Researcher: A binder for this site has to cover exposed aromatic and aliphatic side chains while accommodating the acids, hydroxyls and backbone groups around them. The target is the ribosome silencing factor from an unclassified Marinicella.

Its sequence is: MQKIKQLTEETTKAVHHIILESLEDAKAQEITVLDVSHLTSITDHMIICNGTSARHMHSMAKKVIDAIRESGFHIMTTEGFGSSDWLIVDCGDAVVHIMSKDSRGFYHLEGLWDIKLAAE

The starting design, a 65-residue minibinder, is: QEEIEEAEEEYEEVMKELDKIPGAEPLKFLLRKFRKKVKNGNKKDIKIFKKLIRRAKRIIKKAKQ

Modelled complex:
């Protein structure tokens, strides 16, 4: 079951929205969007999703990067492209984690944030 | 200040161990990003930085199995 929690941030920015659309177009699995802006200063949204193979993960990352650039936002850093188990695309206001299912379970990044903090 | 210094020592040890683990570059990136924020005085990031260090220690232990 794919959970896309689309919080209506009726505002202007939308880099995380752009990222979500590109991930859906790339057939990303298990997309989770976390608003961490009140928890940390490193970013506003952390987006975590699965790819099904190294090729799929790299294709997803490329589509995300292209979509961010085409929308006028800047890529700050990309990481992990040498290993293919966990790719990061950091554009400042959002950080995208593209992971294999196994690596996502192994690293447990979602546990850093106490998921309920998005509501209060 | 002593809390930050202790976390810094643990960070340095964790980073050395992660150098030995293939595929840990994204975790090292996150650790560096949080460390920078903590050193710049962002107090809410201290808690998350310490959690990430503990998680990295578990990951290092599991990778040796």
């Amino acid at each position: 079951m794919q959970k896309i929690k689309q919080l209506t941030e009726e505002t202007t920015k939308a880099v995380h929205h752009i990222i979500l659309e590109s991930l859906e177009d790339a057939k990303a699995q298990e997309i989770t969007v976390l608003d961490v802006s009140h928890l940390t200063s490193i970013t506003d949204h952390m987006i975590i999703c699965n790819g099904t193979s190294a090729r799929h993960m790299h294709s997803m990352a490329k589509k995300v990067i292209d979509a961010i650039r085409e929308s006028g936002f800047h890529i700050m850093t990309t990481e992990g492209f040498g290993s293919s188990d966990w790719l990061i695309v950091d554009c400042g206001d959002a950080v995208v984690h593209i992971m294999s299912k196994d690596s996502r379970g192994f690293y447990h990044l979602e546990g850093l944030w106490d998921i309920k903090l998005a509501a209060e | 200040q002593e809390e930050i210094e202790e976390a810094e020592e643990e960070y340095e040890e964790v980073m050395k161990e992660l150098d030995k683990i293939p595929g840990a570059e994204p975790l090292k990136f996150l650790l560096r990003k949080f460390r920078k924020k903590v050193k710049n005085g962002n107090k809410k990031d201290i808690k998350i930085f310490k959690k990430l260090i503990r998680r990295a220690k578990r990951i290092i232990k599991k990778a040796k199995q």

Modeller: All the structures and outcomes here are computed, and none is measured. The binder meets the target with its second and third helices. Every change is in the binder, and the contact partners we name belong to the target.

Researcher: Take K33P+K51M+R55D. K33 lies against target I42 and pairs with D90, K51 rests on L112, and R55 hydrogen-bonds to the backbone of Y107 and H108.

Modeller: Predicted binding is sharply reduced, and no reliable pose emerges. Proline may disrupt the second helix as well as removing a salt bridge, but the three changes cannot be separated.

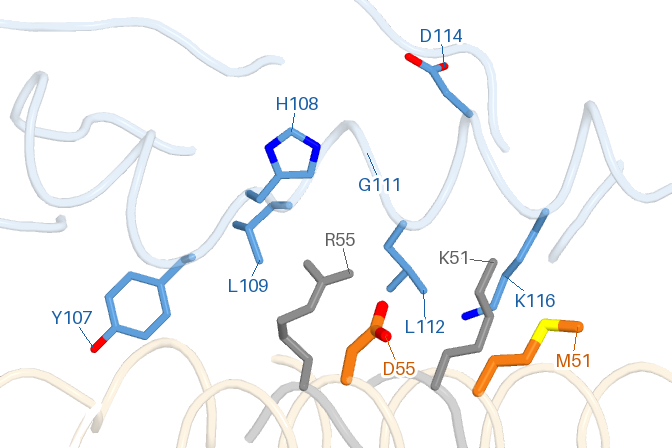
R55D and K51M near target Y107, H108 and L112, with old side chains gray, new ones orange and target residues blue. In every panel, a dashed line is a polar contact in that particular model; the text counts only contacts that most of the models share.

Researcher: What about K44E+D45A? In the third helix, K44 lies along target L39, T40 and S41, while D45 hydrogen-bonds to T40 and S41.

Modeller: The calculation strongly disfavors it and cannot place the binder with confidence. Alanine cannot make those side-chain hydrogen bonds, which plausibly matters, though the charge reversal could too.

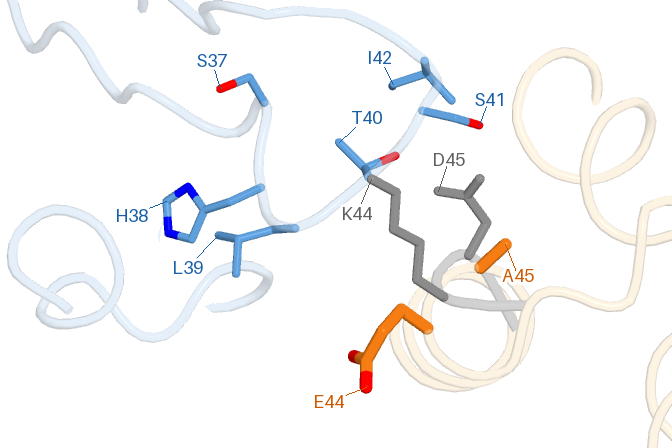
K44E and D45A laid onto the earlier design's pose, beside target L39, T40 and S41.

Researcher: And P26W+F34M+D45T? P26 sits against target G80, W86 and I88, F34 touches I42 and W113, and D45 holds T40 and S41.

Modeller: It scores far below the start, with an uncertain pose. Tryptophan may be too bulky for proline's place, and threonine may not replace aspartate's bonds.

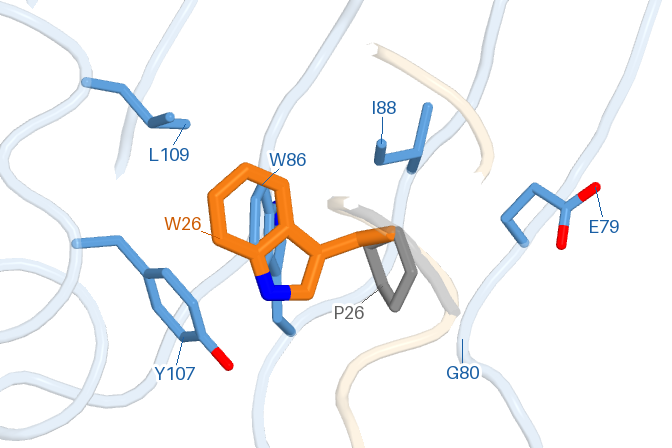
P26W laid onto the earlier design's pose, near target G80, W86 and I88.

Researcher: P26M+L27F+D45N alters that proline and aspartate, plus L27, which contacts target W86 and Y107.

Modeller: This is expected to be a much weaker binder, again without a dependable pose. Asparagine keeps aspartate's shape but loses its charge; either of the other changes could equally be responsible.

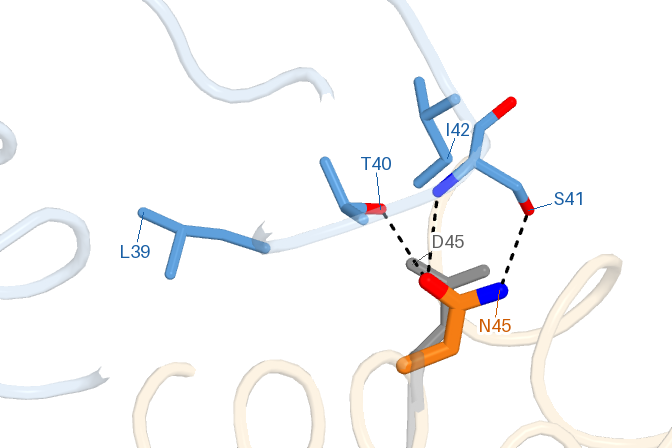
D45N beside target T40 and S41.

Researcher: How does L27S+K51H fare? The leucine meets target W86 and Y107, the lysine L112.

Modeller: By the model, it is far less likely to bind. Both replacements only graze those partners, suggesting that they lack the reach to cover this hydrophobic surface.

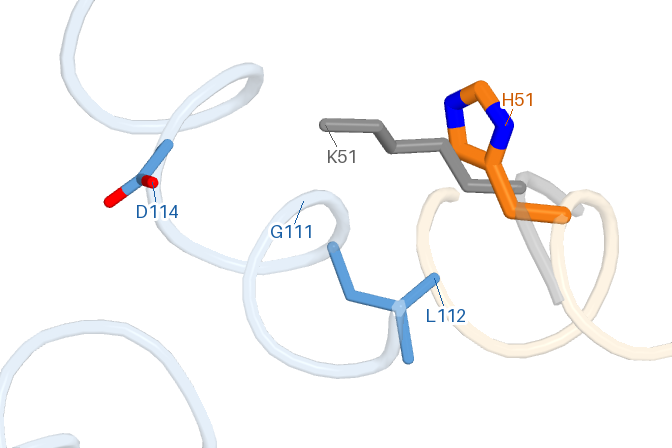
K51H near target G111, L112 and D114.

Researcher: Consider K37Q+N42E. Binder K37 rests on target S41 and I42, and N42, in a binder loop, just brushes S41.

Modeller: Predicted binding is improved, making this the best design so far. Q37 hydrogen-bonds to S41 and E42 settles against it. An exposed serine plausibly suits these polar partners, although neither change earns the credit alone.

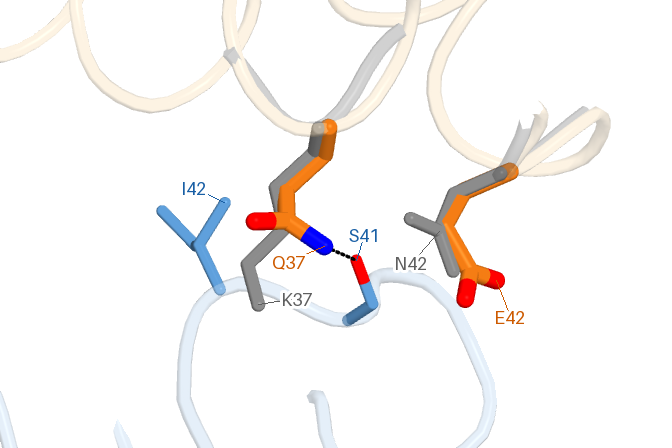
K37Q and N42E beside target S41 and I42.

Researcher: On that design, what does L27I+L30F do? L27 touches target W86, and L30 sits among W86, I88, H97 and L109.

Modeller: The candidate falls far below the best design so far. I27 still meets W86, but F30 keeps H97 and otherwise contacts I42 and M46, and binder R32 loses its salt bridge to E79. The ring may not fit where leucine did.

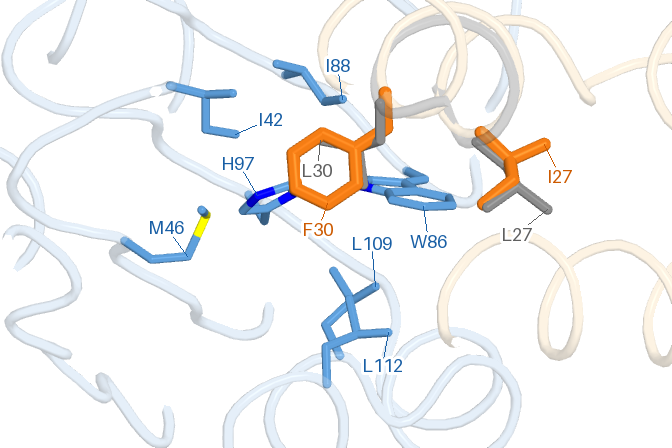
L30F and L27I among target I42, M46, W86, I88 and H97.

Researcher: P26V+L30H replaces two of the residues lying on target W86 and I88.

Modeller: It is heavily disfavored by the calculation, and its placement is unreliable. Burying polar histidine there could be costly, and valine may not reproduce proline's shape.

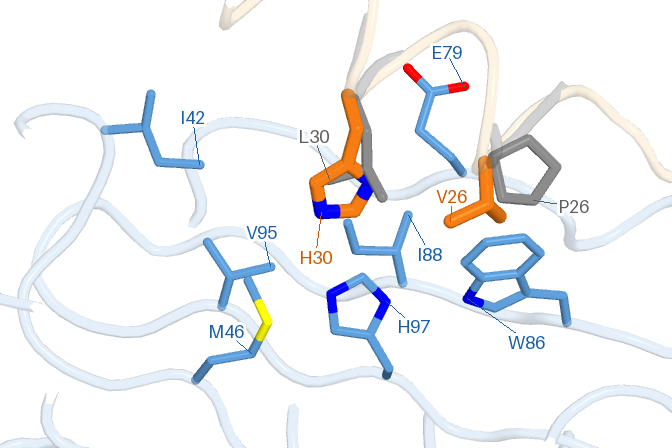
P26V and L30H near target W86, I88 and H97.

Researcher: What of K51R+R55Y? K51 now bonds to the backbone of target G111 and L112 and pairs with D114. R55 bonds to the backbone of Y107 and H108.

Modeller: Predicted binding is essentially unchanged, so neither is kept. R51 retains the backbone bonds without the salt bridge. Y55 keeps the Y107 bond and lies against Y107, L109 and L112. Gains and losses may cancel.

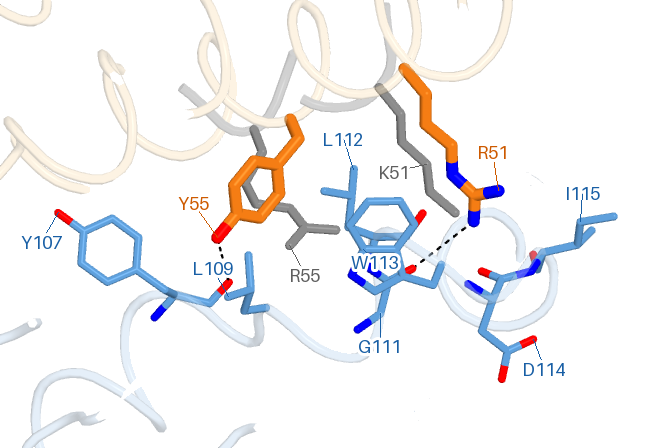
K51R and R55Y near target Y107, L109, L112 and D114.

Researcher: A24Q+K51R+R55I changes the same pair, along with loop residue A24, which hardly reaches target Y107.

Modeller: This is expected to be a stronger binder and becomes the best design so far. Q24 hydrogen-bonds to Y107, R51 bonds to the backbone of L112 and D114, and I55 rests on L112. Binder R58 also gains a bond to the F106 backbone. Since K51R was in the previous candidate too, the difference probably comes from glutamine's added bond, isoleucine's hydrophobic fit, or both.

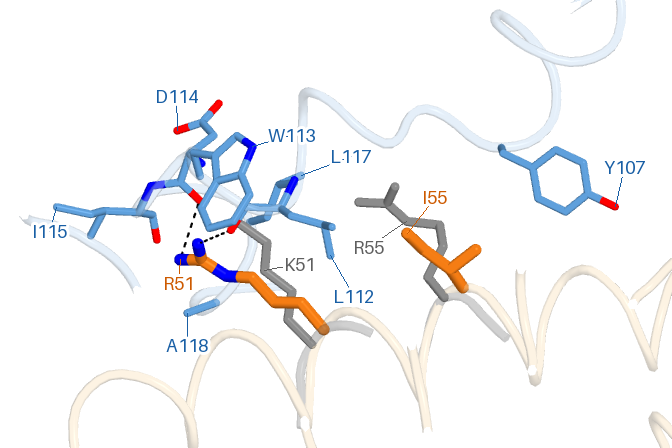
K51R and R55I near target Y107, L112 and D114.

Researcher: Then Q37L+R51K+L52I? Q37 bonds to target S41, R51 has those backbone bonds, and L52 contacts L112.

Modeller: The model finds binding much less likely. L37 touches S41 and I42 without a hydrogen bond, K51 returns to G111 and D114, and I52 stays on L112, while binder I55 loses that contact. The lost bond or altered packing around L112 could explain it.

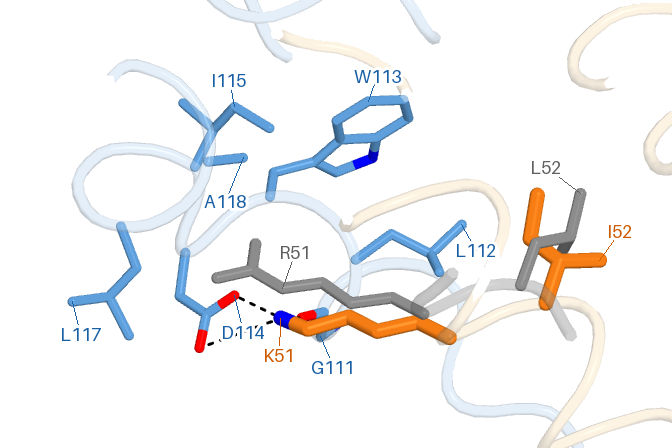
R51K and L52I near target G111, L112 and D114.

Researcher: In F29Y+K62R, the phenylalanine spans target T77, E79, I88 and D90, and the lysine lies on F106.

Modeller: It scores about level and is not retained. Y29 keeps the packing and adds hydrogen bonds to T77 and D90, while R62 stays on F106. The new bonds may only repay the cost of taking those groups out of water.

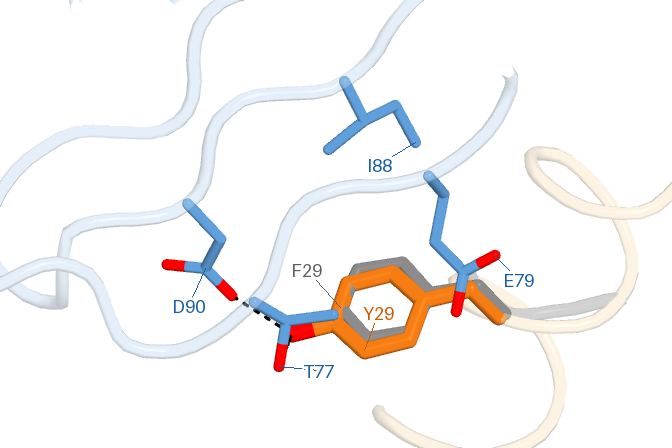
F29Y against target T77, E79, I88 and D90.

Researcher: And Q1S+F34A+R35H? F34 contacts target I42; the other two have no lasting target contact.

Modeller: The calculation has no real preference, so the best design so far stands. A34 scarcely reaches I42, and S1 and H35 remain unengaged. The ring seems dispensable here, though a restored salt bridge from binder R32 to E79 might compensate.

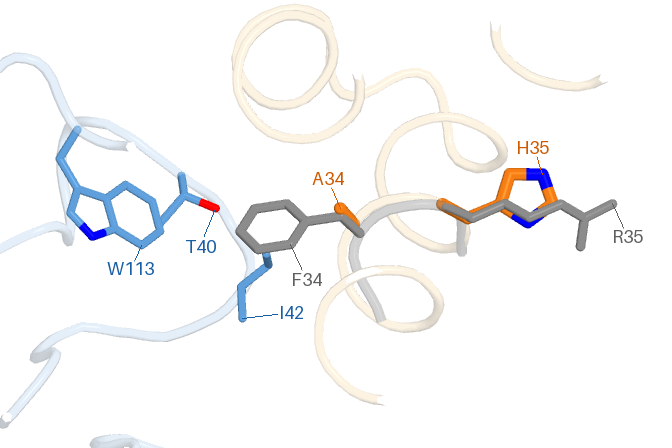
F34A and R35H near target T40, I42 and W113.

Researcher: What happens with E6K+I59A+K62R? E6 makes no steady target contact, I59 touches target F106 and Y107, and K62 touches F106.

Modeller: It scores above the best design so far and replaces it. A59 and R62 both contact F106, K6 stays off the target, and binder I55 now reaches Y107. A smaller residue at 59 may let the helix settle better. K62R brought no gain alongside F29Y, but a charge effect from E6K remains possible.

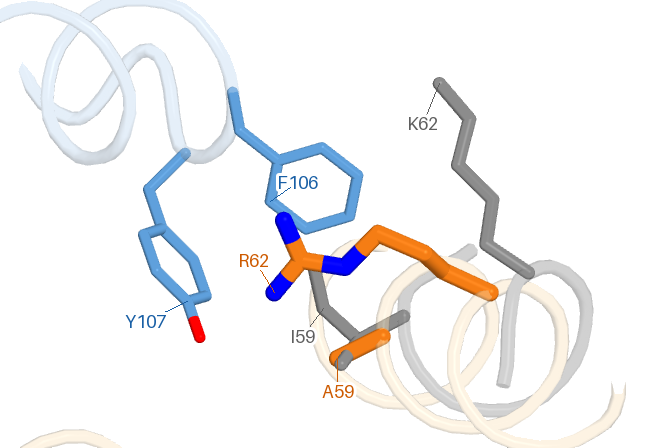
I59A and K62R beside target F106 and Y107.

Researcher: Take R32D+D45Q+R58L. R32 only skims target E79, D45 bonds to T40 and S41, and R58 bonds to the F106 backbone.

Modeller: Predicted binding is reduced. D32 has no steady partner, and Q45 and L58 make only glancing contact. Binder E42 and K44 also lose S41, so aspartate at 45 may help seat its neighbours, although R58's lost bond could contribute.

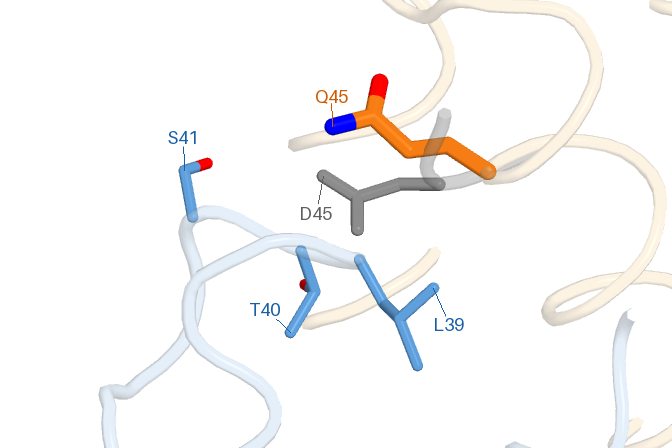
D45Q beside target L39, T40 and S41.

Researcher: How about P26L+A59V? The proline sits on target G80, W86 and I88, the alanine on F106.

Modeller: A far weaker binder is expected. L26 keeps proline's partners and adds E79, and V59 still meets F106. However, binder L27 loses W86, F29 loses D90 and I55 loses Y107. Extra bulk at either site may be levering the helices away.

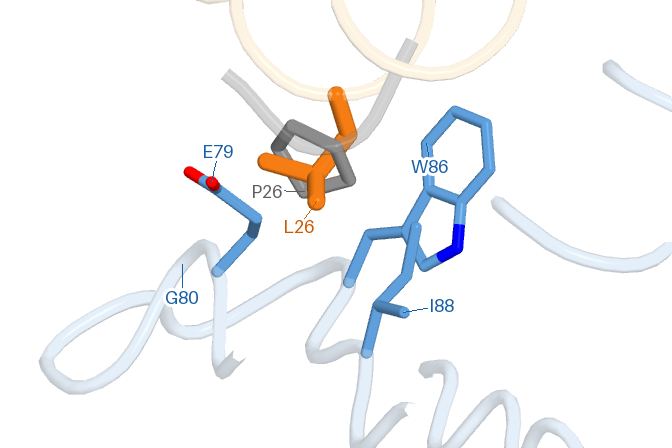
P26L near target E79, G80, W86 and I88.

Researcher: In L27F+I55P, the leucine contacts target W86, and the isoleucine Y107 and L112.

Modeller: The calculation disfavors it by a wide margin. F27 reaches both W86 and Y107, but P55 only brushes F106 and Y107. Proline within the third helix is a likely cause, though L27F was also in an earlier disfavored candidate.

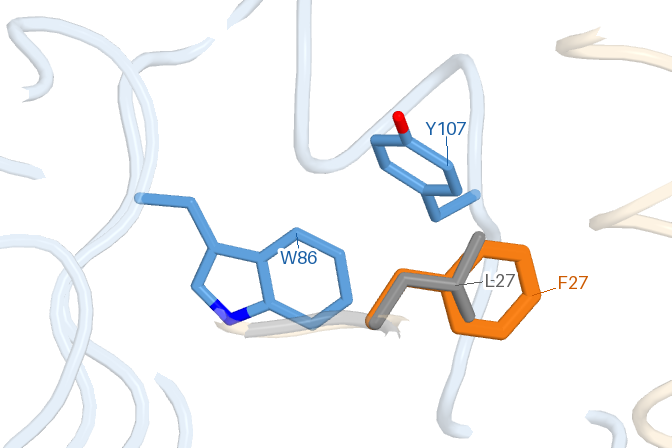
L27F beside target W86 and Y107.

Researcher: And G23D+E42D+R51Q? G23 has no regular target contact, E42 rests on target S41, and R51 lies on L112 and bonds to its backbone.

Modeller: It is less likely to bind, by the model. D23 touches S83 and D42 bonds to S41, while Q51 stays on L112 without the backbone bond. Losing that bond and the positive charge near D114 may outweigh the additions.

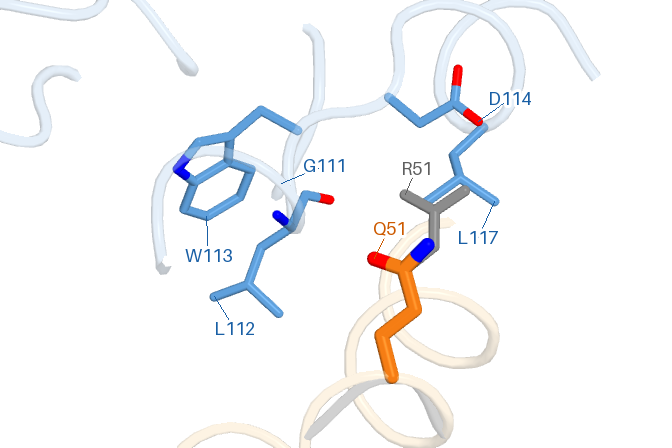
R51Q near target G111, L112 and D114.

Researcher: Which design comes out best overall?

Modeller: The one carrying E6K+A24Q+K37Q+N42E+K51R+R55I+I59A+K62R. It is expected to be a much stronger binder than the start, and its predicted interface is confident.

Its sequence is: QEEIEKAEEEYEEVMKELDKIPGQEPLKFLLRKFRKQVKNGEKKDIKIFKRLIRIAKRAIKRAKQ

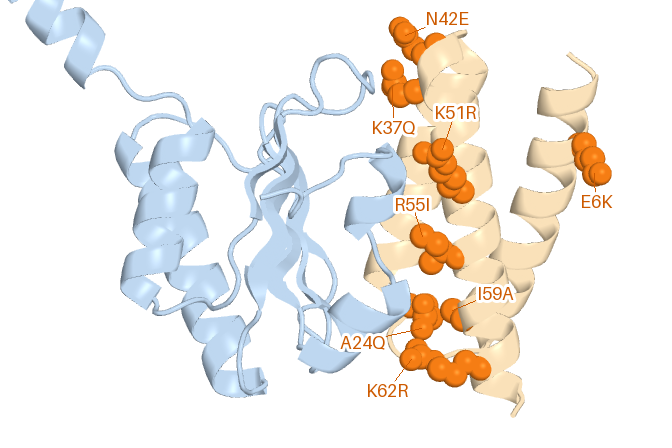
The final complex, with the target pale blue, the binder pale orange and side chains that differ from the start as orange spheres.

Researcher: What does this target want from a binder?

Modeller: Changes came in groups, so the position-by-position reading is inferred. Over target W86, I88 and H97, the predictions favor binder P26, L27 and L30, with an aromatic ring at 29 and K33 paired with D90. At the target's T40 and S41 loop, they favor polar partners: D45, Q37 and E42, with K44 alongside.

Around target Y107, L112 and W113, they favor aliphatic I48, L52 and I55, edged by hydrogen bonds from Q24 and a long, positive residue at 51. Target F106 appears to suit a small residue at 59, flanked by R58 and R62.

Binder position 34 seems tolerant, and extra hydrogen bonds at 29 bring no evident gain. The predictions argue against new prolines within the helices, rings at 30, and replacing P26, L27 or D45, since every candidate that did so scores lower.